# Nanobody design against PurS

The target was PurS from Enterococcaceae, a subunit of the purine biosynthesis enzyme phosphoribosylformylglycinamidine synthase.

Target sequence: MYLIKVKVTYKESILDPQGQSVCNACHQLGFEGVRDVRVGKYFEVTLDVAASEVDETVRALCTELLVNHTMETYTYEISGISEVLA

Starting nanobody: QVQLVESGGGSVQAGGSLRLSCAASGTTSSINEMGWFRQAPGKEREGVAALNVKKGETYYADSVKGRFTVSLDNAKNTVYLQMNSLKPEDTALYYCAAFAEDTEGGEIRGSRFYWGQGTQVTVSA

Here is the predicted structure of the unmutated complex.
Amino acid sequence: MYLIKVKVTYKESILDPQGQSVCNACHQLGFEGVRDVRVGKYFEVTLDVAASEVDETVRALCTELLVNHTMETYTYEISGISEVLA
Amino acid sequence: QVQLVESGGGSVQAGGSLRLSCAASGTTSSINEMGWFRQAPGKEREGVAALNVKKGETYYADSVKGRFTVSLDNAKNTVYLQMNSLKPEDTALYYCAAFAEDTEGGEIRGSRFYWGQGTQVTVSA
Repeated sequence: MYLIKVKVTYKESILDPQGQSVCNACHQLGFEGVRDVRVGKYFEVTLDVAASEVDETVRALCTELLVNHTMETYTYEISGISEVLA
Repeated sequence: QVQLVESGGGSVQAGGSLRLSCAASGTTSSINEMGWFRQAPGKEREGVAALNVKKGETYYADSVKGRFTVSLDNAKNTVYLQMNSLKPEDTALYYCAAFAEDTEGGEIRGSRFYWGQGTQVTVSA
């Protein structure tokens, strides 16, 4: 059993409309030091597959469903070998 | 990308010893952990032992504690599994594993498992 944590944001070169709106709202509320806001998606995926299949499954989930390749980028965390032994 | 090559498997009688080796190549500086899994016929691949590359901490499955020792030679990028007091239950295909940065697609997005092809260990009664 593996827990996969995926963080998805717009690519740096892509305008984040929601982030821009939040940043503007910050300034209207007096948070003048806010320089930028990026808004993203966060997924926690519980995965019950064989150890040899974890990486292919994570890649497929991210590239086929969780992430819009054109507009977004992602990072992820999975359980390491020591955690699997536990 | 990391490539792993196991060696040292073979046949031994119960109570005997074997030493497995796993040489890593490629982007070896990105390796966080190295370790060993095993798969007996009809069973799922299970974790056996692991080593944190930077801290040197070692971890073992309960079934092998006190009998197996994992170690690392950083100069050779090689992890070892010393297997003592072997039992017939230890018979399996042993796979080297590395937990290292995922560099596919040109950007580091996380860490993944890299696997060797396995080396057979057979322990006869």

The site on the target comprised a strand from Thr73 to Ile78, a short loop at Ser79 and Gly80, and a helical stretch carrying Ile81, Ser82 and Val84. Another helix contributed Ala51, Ser52, Asp55 and Arg59, and Tyr2 lay nearby. Residues are numbered sequentially along each chain, without an antibody numbering scheme. All structures and binding changes came from computation, not experiment.

Each candidate was made from the template, meaning the best design so far, which at first was the starting nanobody.

## 1. S111T

For S111T, predicted binding deteriorated relative to the template. Ser111, in the binder's CDR3, had hydrogen-bonded through its backbone to target Tyr76. Threonine keeps the hydroxyl and adds a methyl group, but the candidate could not be placed reliably on the target, so the contacts left the loss unexplained.

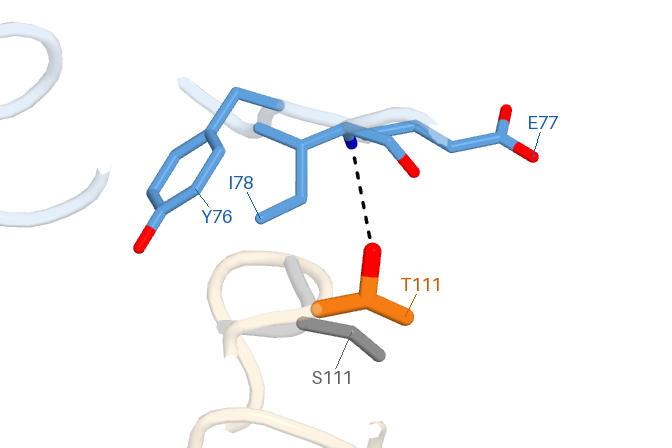
S111T near target Tyr76, Glu77 and Ile78, with the old side chain gray, the new one orange and target residues blue. The close-ups each come from a single predicted structure, whose polar contacts are dashed; the text goes by what most predictions agree on, which may be fewer bonds.

## 2. F99Y

The computed effect of F99Y on binding, judged against the template, was a reduction. CDR3 residue Phe99 had rested against the target from Ile78 to Ile81. Tyrosine retains that ring and adds a hydroxyl, but no dependable model showed why this hurt here.

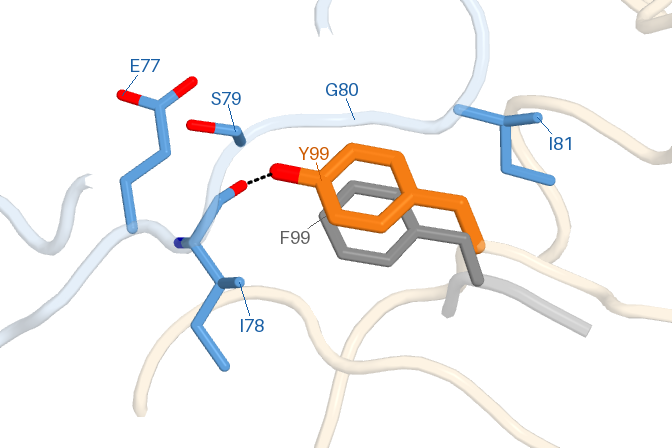
F99Y beside target residues Glu77 to Ile81.

## 3. G110L/S111E/F113P

Mutant G110L/S111E/F113P had greatly diminished predicted binding. In CDR3, Gly110 had grazed target Tyr76 and Ser111 had bonded to it. Binder Phe113 had lain against target Asp55 and Ile78 to Ile81, with its backbone hydrogen-bonded to Asp55. Proline lacks both an aromatic ring and a backbone NH, a plausible cost, although the pose was uncertain and the swaps were not separated.

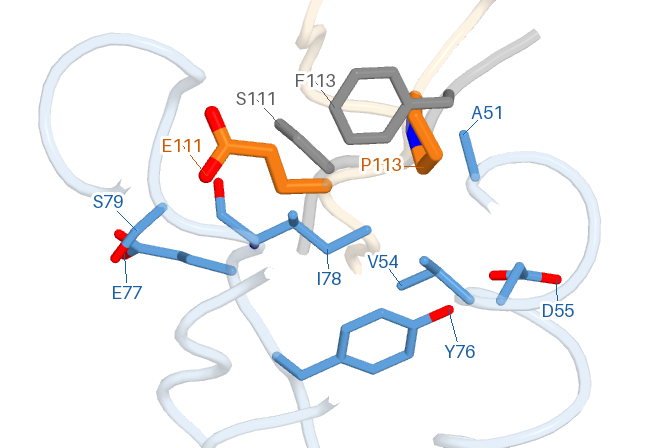
F113P and S111E with target Asp55 and Tyr76 to Ser79.

## 4. E33N/Y59Q/G110F

With E33N/Y59Q/G110F, modelled binding fell far below the template's. CDR1 residue Glu33 had hydrogen-bonded to the backbone of target Ile81 and Ser82 and to the Ser82 side chain, while CDR2 residue Tyr59 leaned on that serine. The smaller amides may have loosened this patch, or the new ring at binder position 110 may have been too bulky. No clear binding mode emerged to distinguish these possibilities.

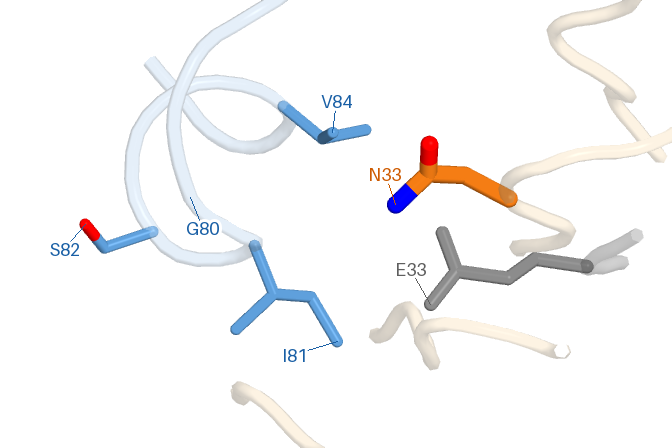
E33N near target Gly80, Ile81, Ser82 and Val84.

## 5. F113L

The predicted effect of F113L was a large reduction in binding. Leucine kept this CDR3 position hydrophobic, yet the candidate found no convincing placement. This suggested that the target surface around Ile78 to Ile81 suited a broad, flat ring better than a shorter, branched chain.

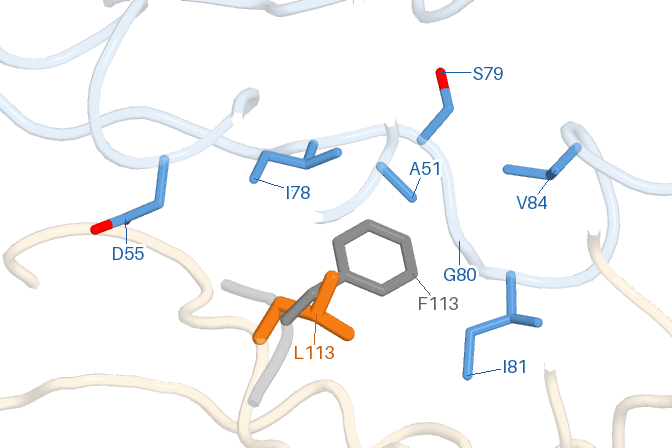
F113L with target Asp55 and Ile78 to Ile81.

## 6. A98F

Mutant A98F showed sharply diminished computed binding. Ala98, at the base of CDR3, had only brushed target Ile81. A phenyl ring may have crowded the interface or disturbed the loop, but the model was too uncertain to tell.

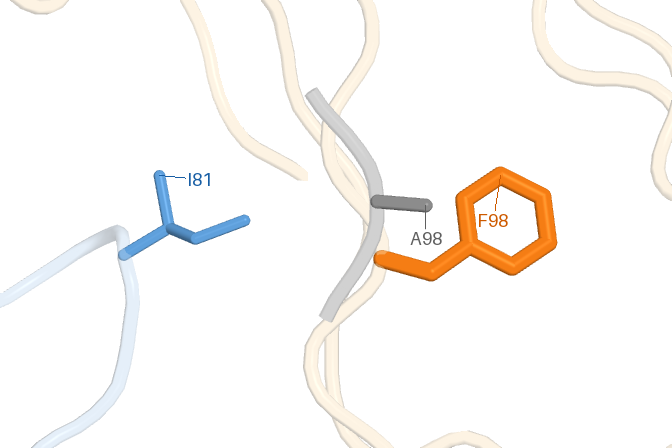
A98F beside target Ile81.

## 7. R112Y

For R112Y, expected binding deteriorated severely. CDR3 residue Arg112 had sat against target Asp55, close to the like-charged target Arg59. Removing that repulsion might have seemed helpful, but no reliable complex resulted. The arginine's positive charge may have been useful beside the acidic Asp55.

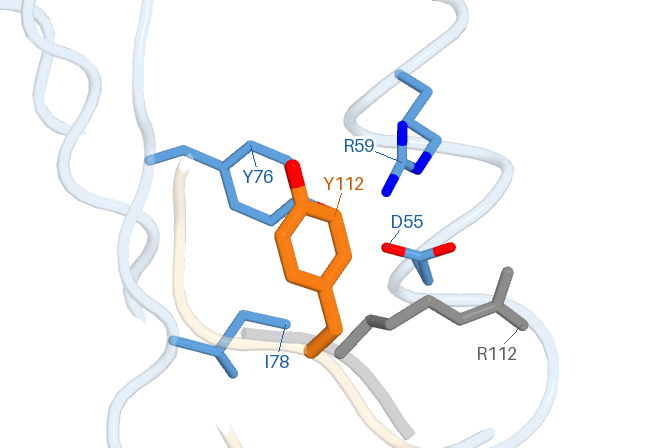
R112Y among target Asp55, Arg59, Tyr76 and Ile78.

## 8. M34I/G35R/G110L

The effect of M34I/G35R/G110L was a steep reduction in predicted binding. The original residues had made only glancing contacts, CDR1's Met34 and Gly35 with target Ile81 and CDR3's Gly110 with target Tyr76. Replacing glycine adds bulk and restricts the backbone, so crowding was possible, though the new arrangement remained unresolved.

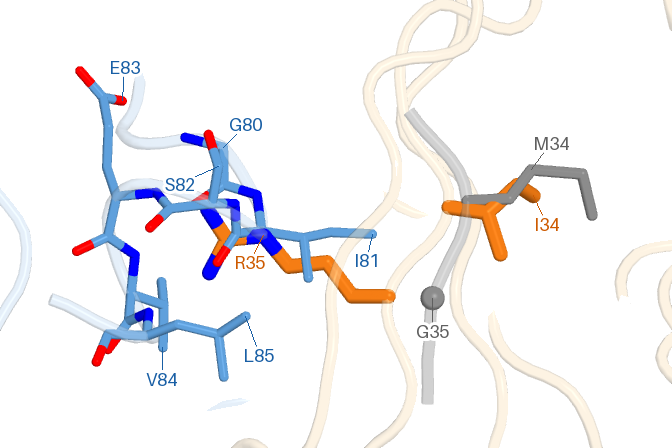
G35R and M34I, laid onto the earlier design's pose, near target Gly80 to Leu85.

## 9. D102S/R109S/F113V

Mutant D102S/R109S/F113V was predicted to bind far more weakly. In CDR3, Asp102 had formed a salt bridge with target Arg59 and a hydrogen bond with Tyr76. Binder Arg109 had run along the target strand, bonding to Thr73, Tyr74 and Tyr76. The serines gave up charge and reach, and valine removed the ring at position 113. No trustworthy pose emerged, but F113L suggested that losing the ring could have been enough.

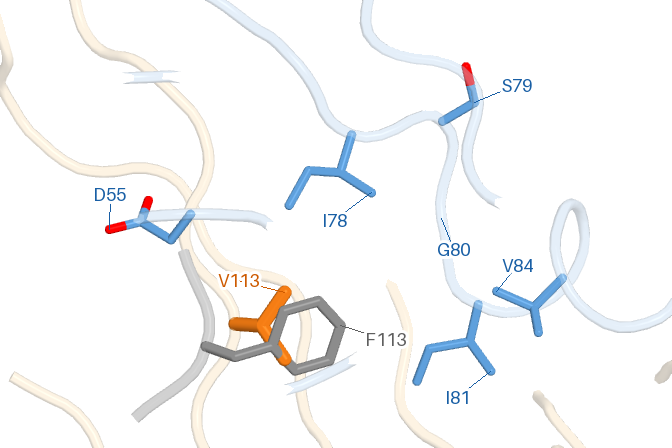
F113V with target Asp55 and Ile78 to Ile81.

## 10. E33F/E104Y/R112N

With E33F/E104Y/R112N, computed binding dropped far below the template's. A phenyl ring could not reproduce binder Glu33's hydrogen bonds to target Ile81 and Ser82, nor could tyrosine replace the salt bridge from CDR3's Glu104 to target Arg59. The binder also lost its arginine beside target Asp55. Placement was doubtful, and no single swap could be blamed.

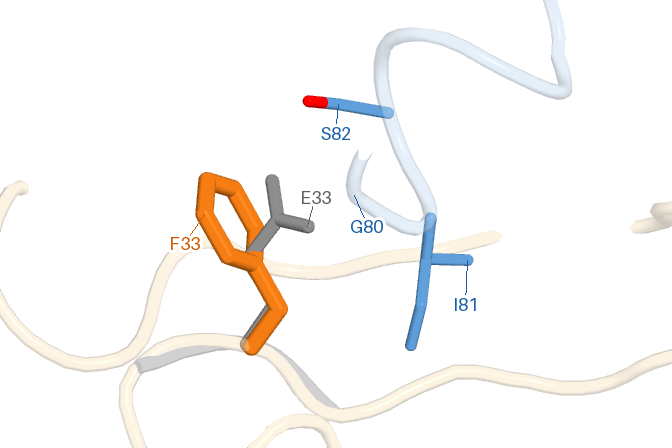
E33F, superimposed on the earlier design's pose, beside target Gly80, Ile81 and Ser82.

## 11. F99Q

The modelled effect of F99Q on binding was a reduction. Flexible, polar glutamine probably covered target Ile78 to Ile81 less well than the CDR3 ring had, although its own contacts could not be established.

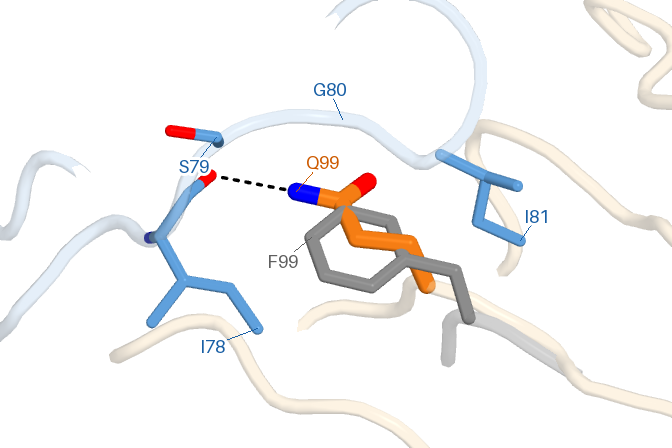
F99Q beside target Ile78 to Ile81.

## 12. E33R/E104R/E107G

Mutant E33R/E104R/E107G had heavily diminished predicted binding. The swaps reversed the binder's charges facing target Ser82 and Arg59 and removed a CDR3 side chain that had skimmed target Thr73. Lost hydrogen bonds and repulsion from Arg59 were plausible causes, with no firm pose to confirm either.

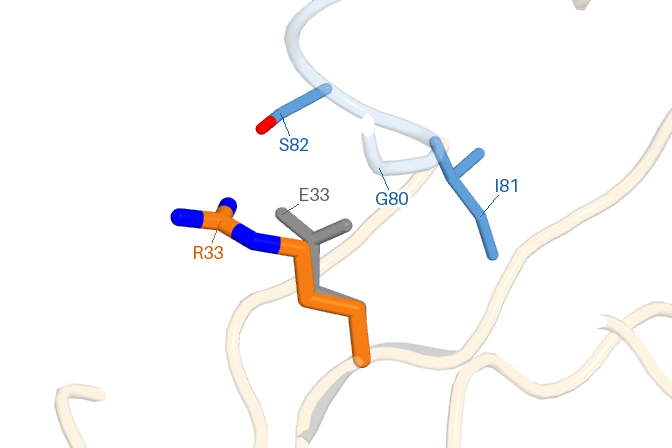
E33R, laid onto the earlier design's pose, near target Gly80, Ile81 and Ser82.

## 13. F113Y

For F113Y, predicted binding improved relative to the template. Binder Tyr113 kept the backbone bond to target Asp55 and still lay against Ile78, Gly80 and Ile81. It gave up packing with Asp55 and Ser79 but gained hydrogen bonds to the target backbone at Ser79, Gly80 and Ile81. Loops often leave backbone groups available for bonding, and the hydroxyl appeared to satisfy these while the ring stayed in place. This candidate became the template.

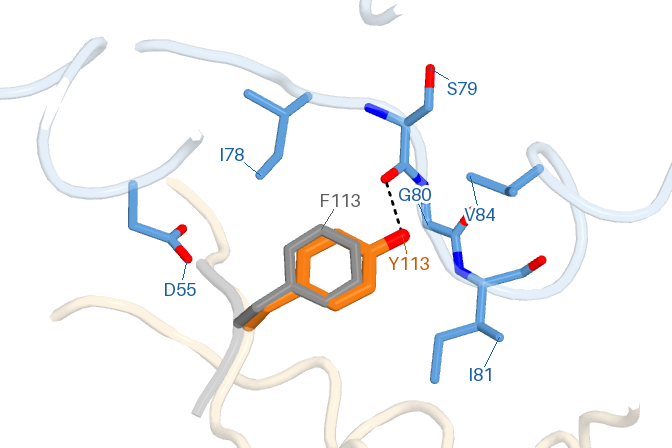
F113Y with target Asp55, Ile78 to Ile81 and Val84.

## 14. F99Y/G110V/S111T

The computed effect of F99Y/G110V/S111T on binding, judged against the new template, was an improvement. Binder Tyr99 kept the ring's contacts and added a hydrogen bond to the backbone of target Ile78. Val110 packed against target Tyr76, which glycine had hardly reached. Thr111 paired backbone to backbone with that tyrosine, touched target Glu77 and bonded to the Ile78 backbone.

Elsewhere, binder Ile108 gained contact with target Tyr74, and binder Tyr113 with target Tyr2. The binder's Glu33 and Phe37 stopped packing against target Ile81 and Val84, respectively, and its Asp102 lost the bond to Tyr76.

F99Y and S111T had each hurt alone, so their effects apparently depended on context, perhaps on Val110, Tyr113 or each other. All three swaps were carried forward.

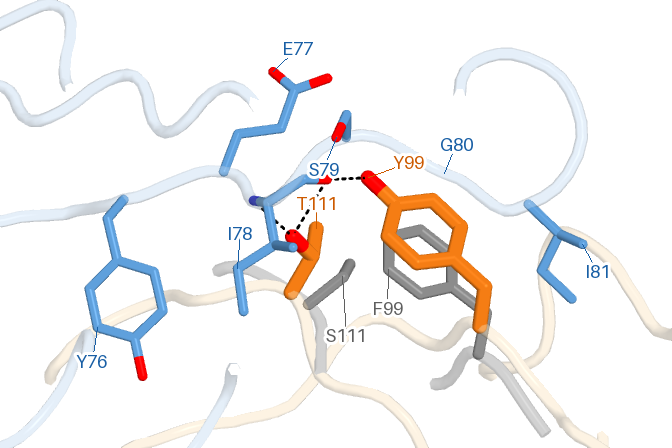
F99Y and S111T along target Tyr76 to Ile81.

## 15. Y113F

Mutant Y113F showed greatly diminished modelled binding. Phenylalanine preserved the packing against target Tyr2, Ile78, Gly80 and Ile81, along with the backbone bond to Asp55. It lost the hydrogen bonds to the target backbone from Ser79 to Ile81. This reversal isolated the hydroxyl and pointed to those bonds as a major contribution, and the template kept Tyr113.

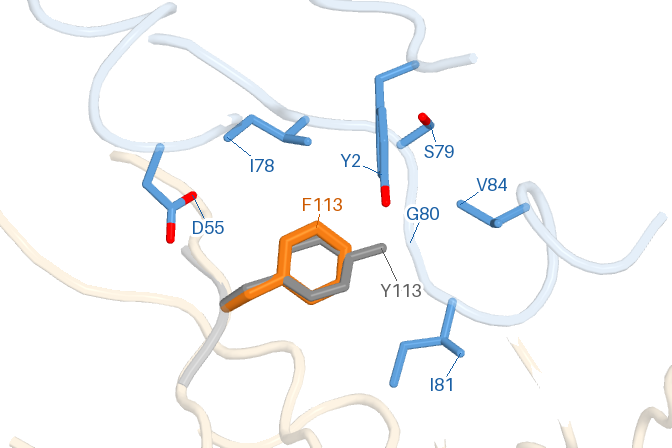
Y113F among target Tyr2, Asp55 and Ile78 to Ile81.

## 16. N32K/K55D/T103I

With N32K/K55D/T103I, predicted binding stayed about level with the template's. These binder positions, in CDR1, CDR2 and CDR3 respectively, had made no consistent contact with the target. Afterwards only Lys32 reached it, faintly, at target Glu77. Their peripheral location probably explained the tolerance, and the swaps were not kept.

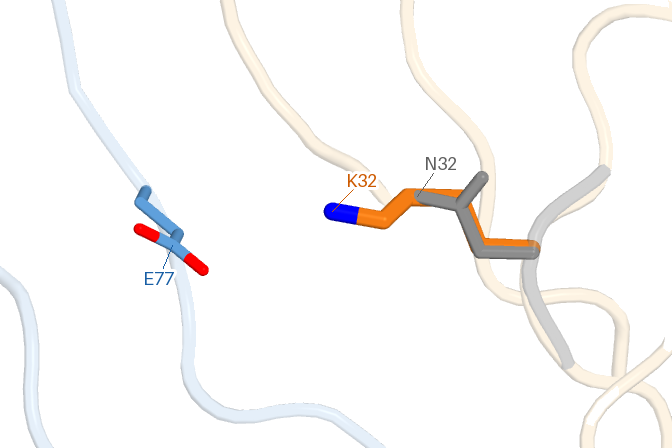
N32K near target Glu77.

## 17. E33G/V110I/Y113H

The expected effect of E33G/V110I/Y113H was a large reduction in binding. Glycine removed the CDR1 carboxylate bonded to target Ile81 and Ser82, and isoleucine added bulk beside target Tyr76. Histidine was probably too short to stand in for the hydroxyl of binder Tyr113. The complex was poorly defined, leaving each swap's share unknown, and the template was unchanged.

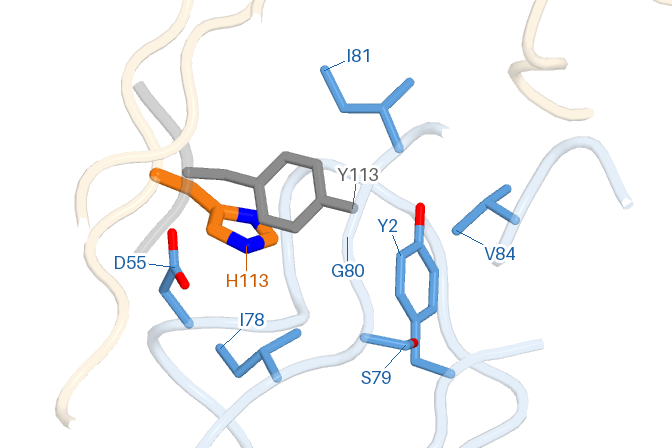
Y113H, superimposed on the earlier design's pose, with target Tyr2, Asp55 and Ile78 to Ile81.

## The best design and what the target favored

Candidate 14 was best overall, carrying F99Y/G110V/S111T/F113Y relative to the start. Its predicted binding was far better than the starting nanobody's, with moderate confidence in the modelled interface.

Final sequence: QVQLVESGGGSVQAGGSLRLSCAASGTTSSINEMGWFRQAPGKEREGVAALNVKKGETYYADSVKGRFTVSLDNAKNTVYLQMNSLKPEDTALYYCAAYAEDTEGGEIRVTRYYWGQGTQVTVSA

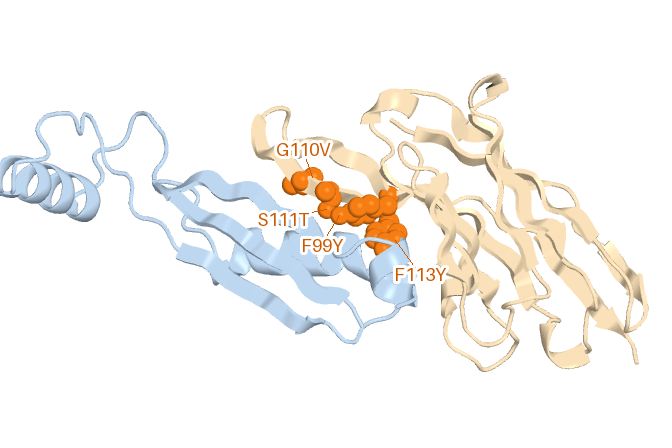
The whole final complex, with the target pale blue, the binder pale orange and side chains that differ from the start as orange spheres.

The predictions favored a CDR3 that packed against the target's strand and loop while hydrogen-bonding to their backbone. The clearest preference was for tyrosine at binder position 113, supplying both ring and hydroxyl. With it present, Tyr99, a compact hydrophobic Val110 and Thr111 were favored as a set, and the backbones of binder residues 109 and 111 paired with target Tyr76. Around this core, the best model retained acidic Glu33 and Glu104 facing target Ser82 and Arg59, although neither was tested alone. Framework residues Phe37 and Trp115 provided aromatic cover for target Ala51.

The predictions disfavored losing the ring at binder position 99 or 113, placing a bulky ring at 98, and exchanging Arg112 for tyrosine. They also argued against discarding a swap for good after one test, since two that weakened predicted binding alone belonged to the best combination.